# Fitting an antibody to a cupin domain-containing protein

This site on a cupin domain-containing protein from Bacillaceae poses a mixed chemical problem. Its loops and helices present both acidic and basic side chains, while nearby strands offer aromatic rings. An antibody must pair the charges and cover the rings without stranding polar groups.

Target sequence: MENIFNLQELMNKFKGSEHSYNEFFNTSSMSVGIYELKAGEIDTQQPHTEDELYFIISGESQMFVGENHFTVKDGSFVFVEKNVKHQFYDIKKDLTVIVIFSPAEYTLAK

Starting antibody Fv: VH: QVQLVESGGGLVKPGGSLRLSCVSSGFTFSNYLMSWVRQAPGGGLEWVANIYGPDDDKYYVDSVKGRFTSSRDNTKNSLFLQLNSLRAEDTGIYYCTRLENGDYNWGQGTLVTVSS VL: DVVLTQSPLSLPVILGQPASISCRSSQSLVYKFGQNILNWFQQRPGQSPRRLIYKASNRDSGVPERFSGSGSGTDFTLEISRVEAEDVGIYYCMQTLDDPKTFGQGTKVEIK

Folding the sequences together gives this model.
Amino acid sequence: MENIFNLQELMNKFKGSEHSYNEFFNTSSMSVGIYELKAGEIDTQQPHTEDELYFIISGESQMFVGENHFTVKDGSFVFVEKNVKHQFYDIKKDLTVIVIFSPAEYTLAK
Amino acid sequence: QVQLVESGGGLVKPGGSLRLSCVSSGFTFSNYLMSWVRQAPGGGLEWVANIYGPDDDKYYVDSVKGRFTSSRDNTKNSLFLQLNSLRAEDTGIYYCTRLENGDYNWGQGTLVTVSS
Amino acid sequence: DVVLTQSPLSLPVILGQPASISCRSSQSLVYKFGQNILNWFQQRPGQSPRRLIYKASNRDSGVPERFSGSGSGTDFTLEISRVEAEDVGIYYCMQTLDDPKTFGQGTKVEIK
């Protein structure tokens, strides 16, 4: 298991990825990935069964978590409790977001 | 801004070989998924080979495994496809493609004809 | 391999009228975060393919609003709300969820 990751190296690795979400770390207690959305793109995500912490590396967008709506930008942290609806919307600048799941994504599904 | 130019196609007999080249400009080659896609005379498209990002991981469709080898030279911004043991069903236009942030860039294609 | 089946394979159309192309996948194309990894490409006569739609419903930059994509899971549709003469060509769906990346057979759109 690697203990150190470099953001620029991860970003370069995922530049050619066909997926908007690219996981780079997974243990039984957490998983972490990079989520990217283009300006104007529709975020289709559904509630996850795990708690999530989002960190906006870069971008500007509206976001809702449950009934709460707010603007996110570079440096924003957003907590999303398990099973709560959430989406980015009105994406003004391409988003690059770190997503941390605890426990690992889909550990609690079924 | 980004240009992809394929070359090396031609007429060859079954069992023969060709080497296709794709030269690009306007980007750092090593950061992108590069691929070969072919189009049969009837129009069907097939994704033949991928070379993934900085790790240079490769994928080949089963019909060409062991016969085709893709490689790249990042210092010359060049992608290559070595076509060996060619068969009639390999006939088609071969495109070089690049994926950048969800966008696909395609070259003009080079024609490979495998015929007696 | 994921098989994509397009319908119809030949689509004669009338200028100014709507057109619709179906793509059915042998496997679900849903990926993490609810993304459907299904693209639509247009190939005009004598040209390389051009992507119109990504992630089932998002128009690429510069694609006219008359083009729209919909669907999820295994069933997807490309619609042209009002066909124009420049829309002649072959339309392909393509999935990139699993390797090998695969295309539908293509739908040839022609003006009547």
């Amino acid at each position: 298991m690697e203990n150190i990751f470099n953001l620029q190296e991860l970003m370069n690795k995922f530049k050619g990825s066909e997926h908007s979400y690219n996981e780079f770390f997974n243990t039984s207690s957490m998983s972490v990935g990079i989520y990217e959305l283009k300006a104007g793109e529709i975020d289709t995500q559904q509630p996850h069964t795990e708690d999530e912490l989002y960190f906006i590396i870069s971008g500007e967008s509206q976001m809702f978590v449950g009934e709460n709506h707010f603007t996110v930008k570079d440096g924003s942290f957003v907590f999303v409790e398990k099973n709560v609806k959430h989406q980015f919307y009105d994406i003004k600048k391409d988003l690059t977001v770190i997503v941390i799941f605890s426990p690992a994504e889909y550990t609690l599904a079924k | 801004q980004v240009q992809l130019v394929e070359s090396g196609g031609g007429l060859v007999k079954p069992g023969g070989s060709l080497r296709l080249s794709c030269v690009s400009s306007g980007f750092t080659f090593s950061n992108y998924l590069m691929s070969w896609v072919r189009q049969a005379p009837g129009g069907g498209l097939e994704w033949v080979a991928n070379i993934y990002g900085p790790d240079d991981d490769k994928y080949y469709v089963d019909s060409v495994k062991g016969r085709f080898t893709s490689s790249r030279d990042n210092t010359k911004n060049s992608l290559f496809l070595q076509l060996n043991s060619l068969r009639a069903e390999d006939t088609g236009i071969y495109y070089c493609t690049r994926l950048e942030n969800g966008d696909y860039n395609w070259g003009q294609g080079t024609l490979v004809t495998v015929s007696s | 391999d994921v098989v994509l089946t397009q319908s119809p394979l030949s689509l004669p159309v009338i200028l100014g009228q709507p057109a619709s192309i179906s793509c059915r996948s042998s496997q679900s194309l849903v990926y993490k975060f609810g993304q459907n990894i299904l693209n639509w490409f247009q190939q005009r006569p004598g040209q390389s393919p051009r992507r119109l739609i990504y992630k089932a419903s998002n128009r690429d930059s510069g694609v006219p609003e008359r083009f729209s994509g919909s669907g999820s899971g295994t069933d997807f549709t490309l619609e042209i709300s009002r066909v124009e003469a420049e829309d002649v060509g072959i339309y392909y769906c393509m999935q990139t969820l699993d390797d090998p990346k695969t295309f539908g057979q293509g739908t040839k759109v022609e003006i009547k």

Every structure and binding effect here is computed, and none is measured. Numbering runs sequentially along each chain. Each step is compared with the working design, the best so far.

## Step 1: heavy-chain E100Y, G102S, Y104R; light-chain F33K

Q: Heavy-chain Glu100 and Gly102 graze target Lys15 and Lys38, and Tyr104 hydrogen-bonds to target Glu18. Light-chain Phe33 nestles among target Tyr21, Tyr35, Gln45, His48 and Phe101. What does replacing them do?

A: The variant is predicted to bind far more weakly, with no reliable pose. Lysine probably suits the aromatic pocket poorly, but no edit is isolated.

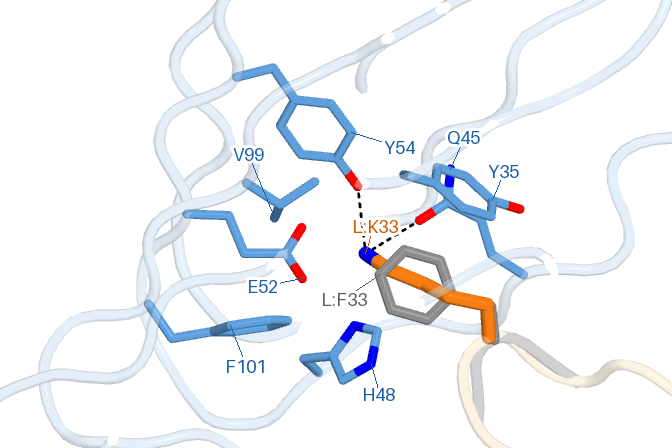
Light-chain F33K near target Tyr35, His48 and Phe101, with old side chains gray, new ones orange and target residues blue. Dashes in these pictures mark polar contacts in a single prediction; the text follows the consensus of the predictions, so the two can differ.

## Step 2: heavy-chain N101F, G102R, Y104M; light-chain D60S

Q: Heavy-chain Asn101 hydrogen-bonds through its backbone to target Lys38, which heavy-chain Gly102 and light-chain Asp60 brush. Heavy-chain Tyr104 bonds to target Glu18. How do these edits fare?

A: The calculation strongly disfavors them and finds no convincing pose. Methionine cannot replace tyrosine's hydroxyl, and arginine may repel target Lys38.

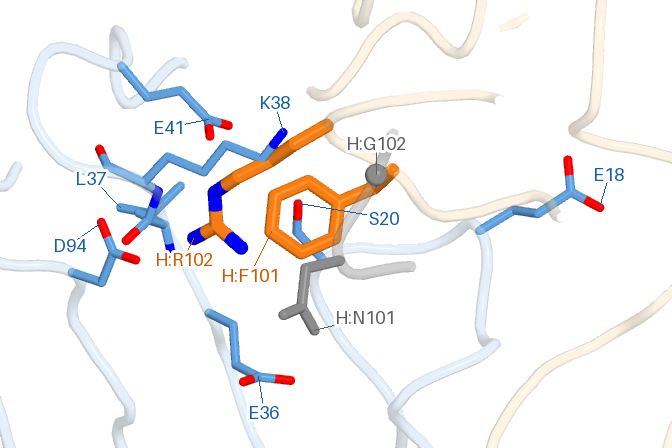
Heavy-chain N101F and G102R, overlaid on the earlier pose, near target Glu36 and Lys38.

## Step 3: light-chain Y31L

Q: Light-chain Tyr31 rests against target His19. What happens with leucine?

A: This edit is expected to reduce affinity sharply, and the pose becomes uncertain. Here, a flat ring may support the histidine better than a branched side chain.

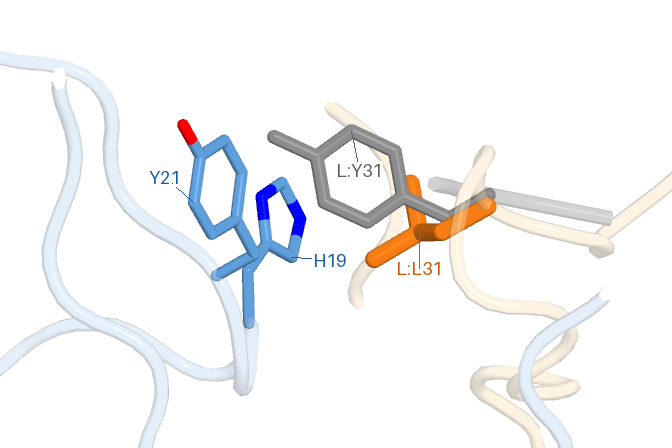
Light-chain Y31L beside target His19 and Tyr21.

## Step 4: light-chain I37M

Q: Light-chain Ile37, in CDR-L1, makes no lasting target contact. Does methionine change anything?

A: The variant is predicted to bind more tightly and becomes the working design. Met37 packs against target His19, probably because its flexible, unbranched side chain reaches farther. Light-chain Tyr31 and the Thr96 backbone gain hydrogen bonds to that histidine, while Thr96 loses its bond to target Glu18.

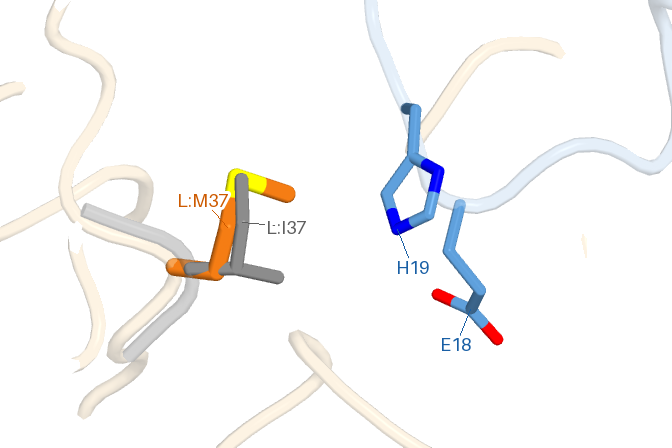
Light-chain I37M beside target Glu18 and His19.

## Step 5: heavy-chain L99Y

Q: Heavy-chain Leu99, in CDR-H3, lies against target Gly16 and Glu18. What does tyrosine do?

A: Predicted binding is essentially unchanged, and the edit is not kept. Tyr99 retains the Glu18 contact but leaves Gly16, and heavy-chain Asn101 loses a backbone bond to target Lys15. The ring apparently adds no net grip.

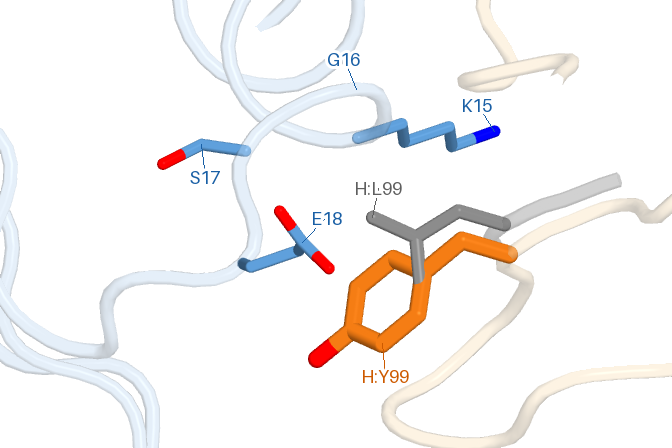
Heavy-chain L99Y beside target Gly16, Ser17 and Glu18.

## Step 6: heavy-chain D103Y, Y104R; light-chain T96N, L97H

Q: Heavy-chain Asp103 forms a salt bridge with target Lys38, and Tyr104 bonds to target Glu18. Light-chain Thr96 contacts target Glu18 and His19, and Leu97 skims His19. What follows?

A: The variant underperforms badly in silico. Asn96 hydrogen-bonds to target Glu18, but the other new residues find no stable partner. Even Arg104 misses the glutamate, suggesting that opposite charge needs suitable geometry.

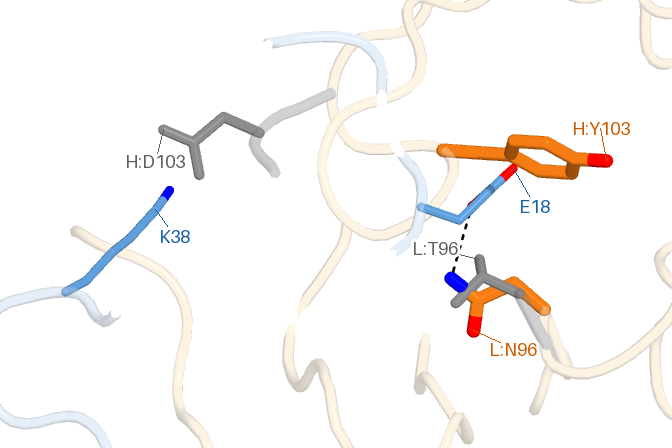
Light-chain T96N and heavy-chain D103Y with target Glu18 and Lys38.

## Step 7: heavy-chain G102I, Y104R; light-chain Y31N, F33R

Q: Heavy-chain Gly102 grazes target Lys38, and Tyr104 bonds to target Glu18. Light-chain Tyr31 holds target His19, and Phe33 occupies the aromatic pocket. How does this set compare?

A: It is predicted to weaken binding greatly, and no dependable pose emerges. Removing several interface rings together is a plausible cause.

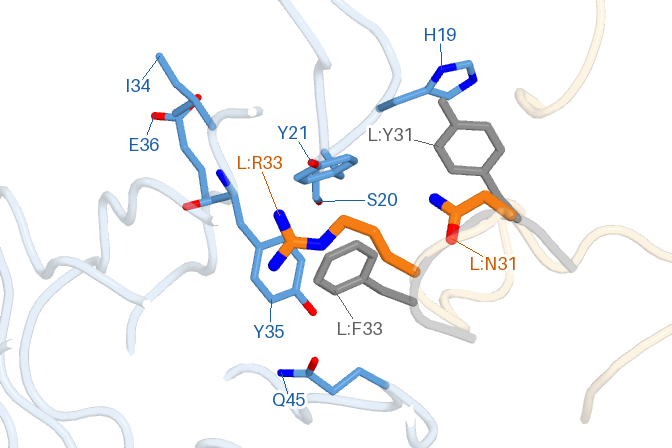
Light-chain F33R and Y31N, overlaid on the earlier pose, near target His19, Tyr21 and Tyr35.

## Step 8: light-chain Y31F, F33R, D60P

Q: Light-chain Tyr31 packs and hydrogen-bonds with target His19, Phe33 fills the pocket, and Asp60 brushes target Lys38. What is the effect?

A: These edits are expected to reduce affinity. Phe31 keeps the packing but cannot make the hydroxyl bond, and Pro60 has no steady contact. Arg33 enters the pocket, bonding to target His48 and Glu105, but misses target Phe101. Light-chain Lys32 and heavy-chain Asp103 lose their salt bridges, which may offset arginine's gains.

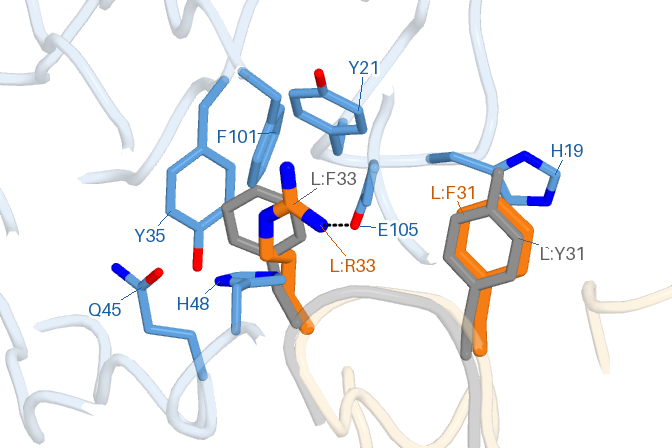
Light-chain F33R and Y31F with target His19, His48, Phe101 and Glu105.

## Step 9: light-chain S57N

Q: Light-chain Ser57, in CDR-L2, only skims target Ile42. Does asparagine matter?

A: The calculation rates both about equally, so serine stays. Asn57 remains just as peripheral, apparently finding no partner for its amide.

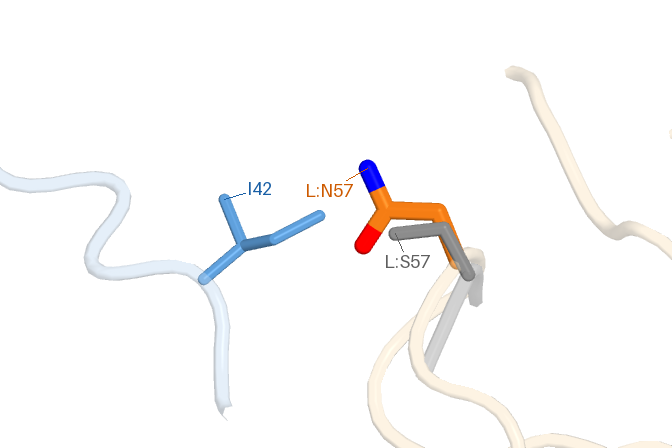
Light-chain S57N near target Ile42.

## Step 10: light-chain Y31L

Q: With light-chain Met37 present, Tyr31 both packs and hydrogen-bonds with target His19. How does leucine fare here?

A: The variant is predicted to bind more weakly. Leu31 touches His19 without the hydrogen bond, and light-chain Phe33 loses its backbone bond to target Thr44. The penalty is milder than in step 3, perhaps because Met37 also supports the histidine.

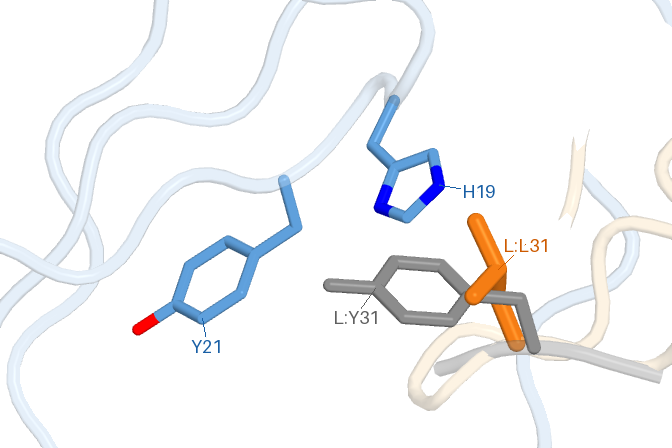
Light-chain Y31L with target His19 and Tyr21.

## Step 11: heavy-chain L99Y, E100Y; light-chain S57Y

Q: Heavy-chain Leu99 contacts target Gly16 and Glu18, while Glu100 grazes target Lys15. Light-chain Ser57 skims target Ile42. What do tyrosines do at these positions?

A: They are expected to enhance affinity, and all enter the working design. Tyr99 spans target Gly16 through Glu18 and hydrogen-bonds to the Ser17 backbone. Tyr100 packs against target Lys15, and Tyr57 against target Thr44. Broad rings probably cover surface that smaller residues miss. Since L99Y alone is neutral, the gain seems to need one or both companions.

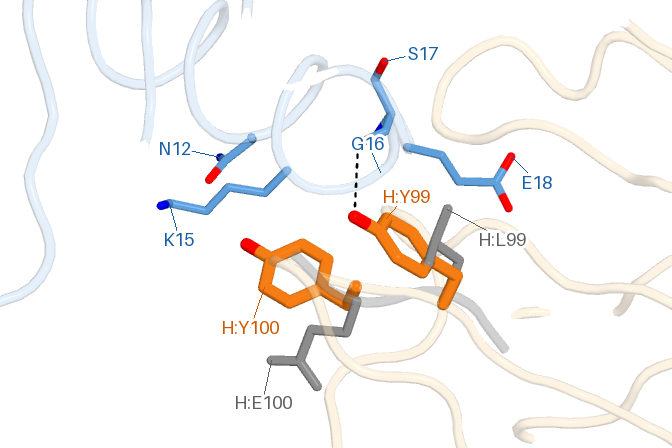
Heavy-chain L99Y and E100Y along target Lys15 through Glu18.

## Step 12: heavy-chain N101W, Y104N; light-chain K101R

Q: Heavy-chain Asn101 hydrogen-bonds to target Lys15 and Lys38. Heavy-chain Tyr104 and light-chain Lys101 both pack and bond with target Glu18. How does the variant compare?

A: It underperforms in silico. Trp101 spreads across target Glu18 through Ser20 and Glu36 through Lys38, but lacks asparagine's hydrogen bonds. Asn104 loses contact, and Arg101 keeps the salt bridge without the packing. Added bulk apparently cannot repay these losses.

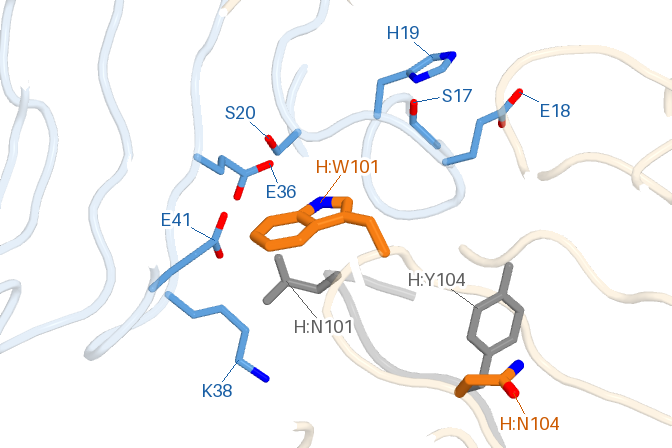
Heavy-chain N101W and Y104N near target Glu18, Ser20 and Lys38, with the old binder overlaid on the new pose.

## Step 13: heavy-chain F29D, Y32A, K58T, G102S

Q: Heavy-chain Phe29, Tyr32, Lys58 and Gly102 have no steady target contacts. What comes of editing them?

A: The set is predicted to strengthen binding and joins the working design. Only Ser102 touches the target, at Lys38. Heavy-chain Asn101 shifts its side-chain hydrogen bond from target Lys15 to Lys38, and heavy-chain Asn31 meets target Lys13. The loops may settle differently, but the contacts cannot assign credit.

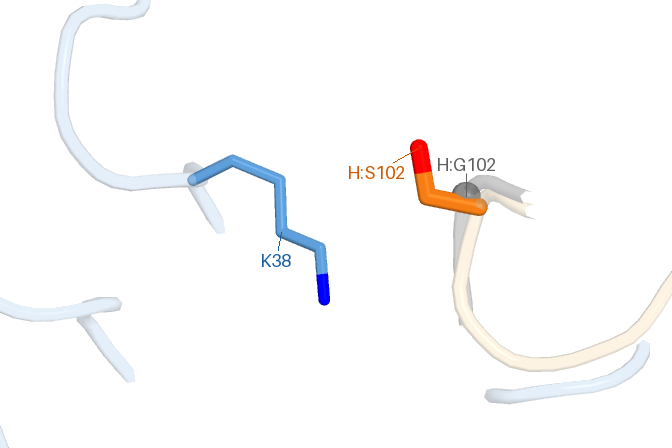
Heavy-chain G102S beside target Lys38.

## Step 14: heavy-chain N101H, S102D; light-chain Y54L

Q: Heavy-chain Asn101 engages target Lys15 and Lys38, and Ser102 lies against Lys38. Light-chain framework Tyr54 contacts target Glu41. What do these edits yield?

A: The calculation disfavors them. Asp102 gains a salt bridge to Lys38, but His101 drops the hydrogen bond there and Leu54 leaves Glu41. Light-chain Tyr57 and Asn58 also lose their holds on target Thr44 and Ile42. Loosening along this loop may outweigh the charge pair.

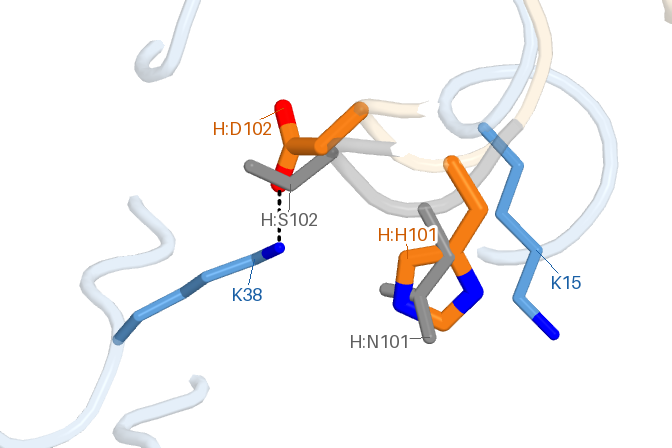
Heavy-chain N101H and S102D with target Lys15 and Lys38.

## Step 15: heavy-chain N31E

Q: Heavy-chain Asn31 leans on target Asn12 and Lys13. What does glutamate do?

A: Expected affinity stays about level, and the edit is left out. Glu31 keeps the same packing without forming a salt bridge, so its charge seems unused.

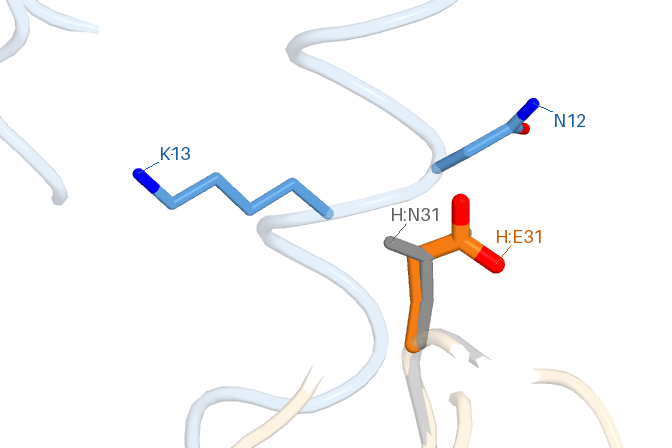
Heavy-chain N31E beside target Asn12 and Lys13.

## Step 16: heavy-chain L33V; light-chain Y31T, G34Y, L97V

Q: Heavy-chain Leu33 contacts target Glu18. Light-chain Tyr31 holds target His19, Leu97 grazes it, and the Gly34 backbone bonds to target Thr44. What is the net result?

A: The variant performs comparably in silico and is not adopted. Val33 shifts to target Gly16, Val97 stays marginal, and Thr31 touches His19 without hydrogen-bonding. Tyr34 adds packing on target Gln45 and Gln46, while light-chain Phe33 loses its backbone bonds. Gains and losses may cancel, so Tyr31 appears replaceable in some settings.

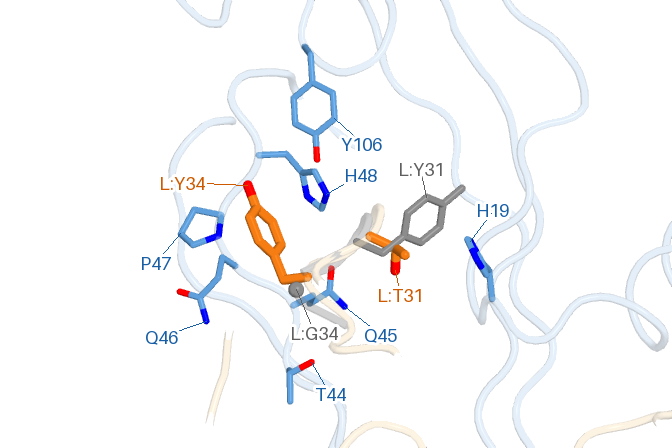
Light-chain G34Y and Y31T near target His19, Thr44, Gln45 and Gln46.

## The final design and what the target favors

The best design comes from step 13 and is predicted to bind far more tightly than the start, with a confidently modelled interface. It carries heavy-chain F29D, Y32A, K58T, L99Y, E100Y and G102S, plus light-chain I37M and S57Y.

Final sequence: VH: QVQLVESGGGLVKPGGSLRLSCVSSGFTDSNALMSWVRQAPGGGLEWVANIYGPDDDTYYVDSVKGRFTSSRDNTKNSLFLQLNSLRAEDTGIYYCTRYYNSDYNWGQGTLVTVSS VL: DVVLTQSPLSLPVILGQPASISCRSSQSLVYKFGQNMLNWFQQRPGQSPRRLIYKAYNRDSGVPERFSGSGSGTDFTLEISRVEAEDVGIYYCMQTLDDPKTFGQGTKVEIK

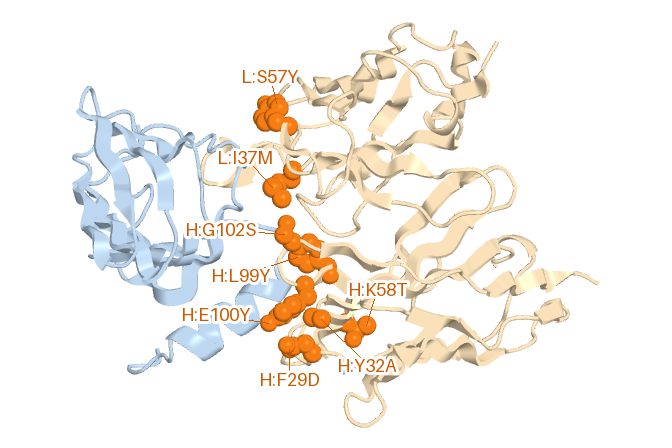
The final complex, with target pale blue, binder pale orange and side chains differing from the start as orange spheres.

The predictions favor light-chain Phe33 in the target's aromatic pocket, and light-chain Tyr31 with flexible Met37 against target His19. Target Glu18 suits the hydroxyl of heavy-chain Tyr104 and the charge of light-chain Lys101. Heavy-chain Tyr99 and Tyr100 cover target Lys15 through Glu18, while small, polar heavy-chain Asn101 and Ser102 meet target Lys38. Light-chain Tyr54 and Tyr57 provide rings along the target's Glu41 to Thr44 loop.

The calculations argue against leucine at light-chain position 31. Less decisively, because those edits come in groups, they discourage basic residues at light-chain 33, bulk at heavy-chain 101 and 102, and replacing heavy-chain Tyr104. They give no support to trading established packing and hydrogen bonds for a new salt bridge.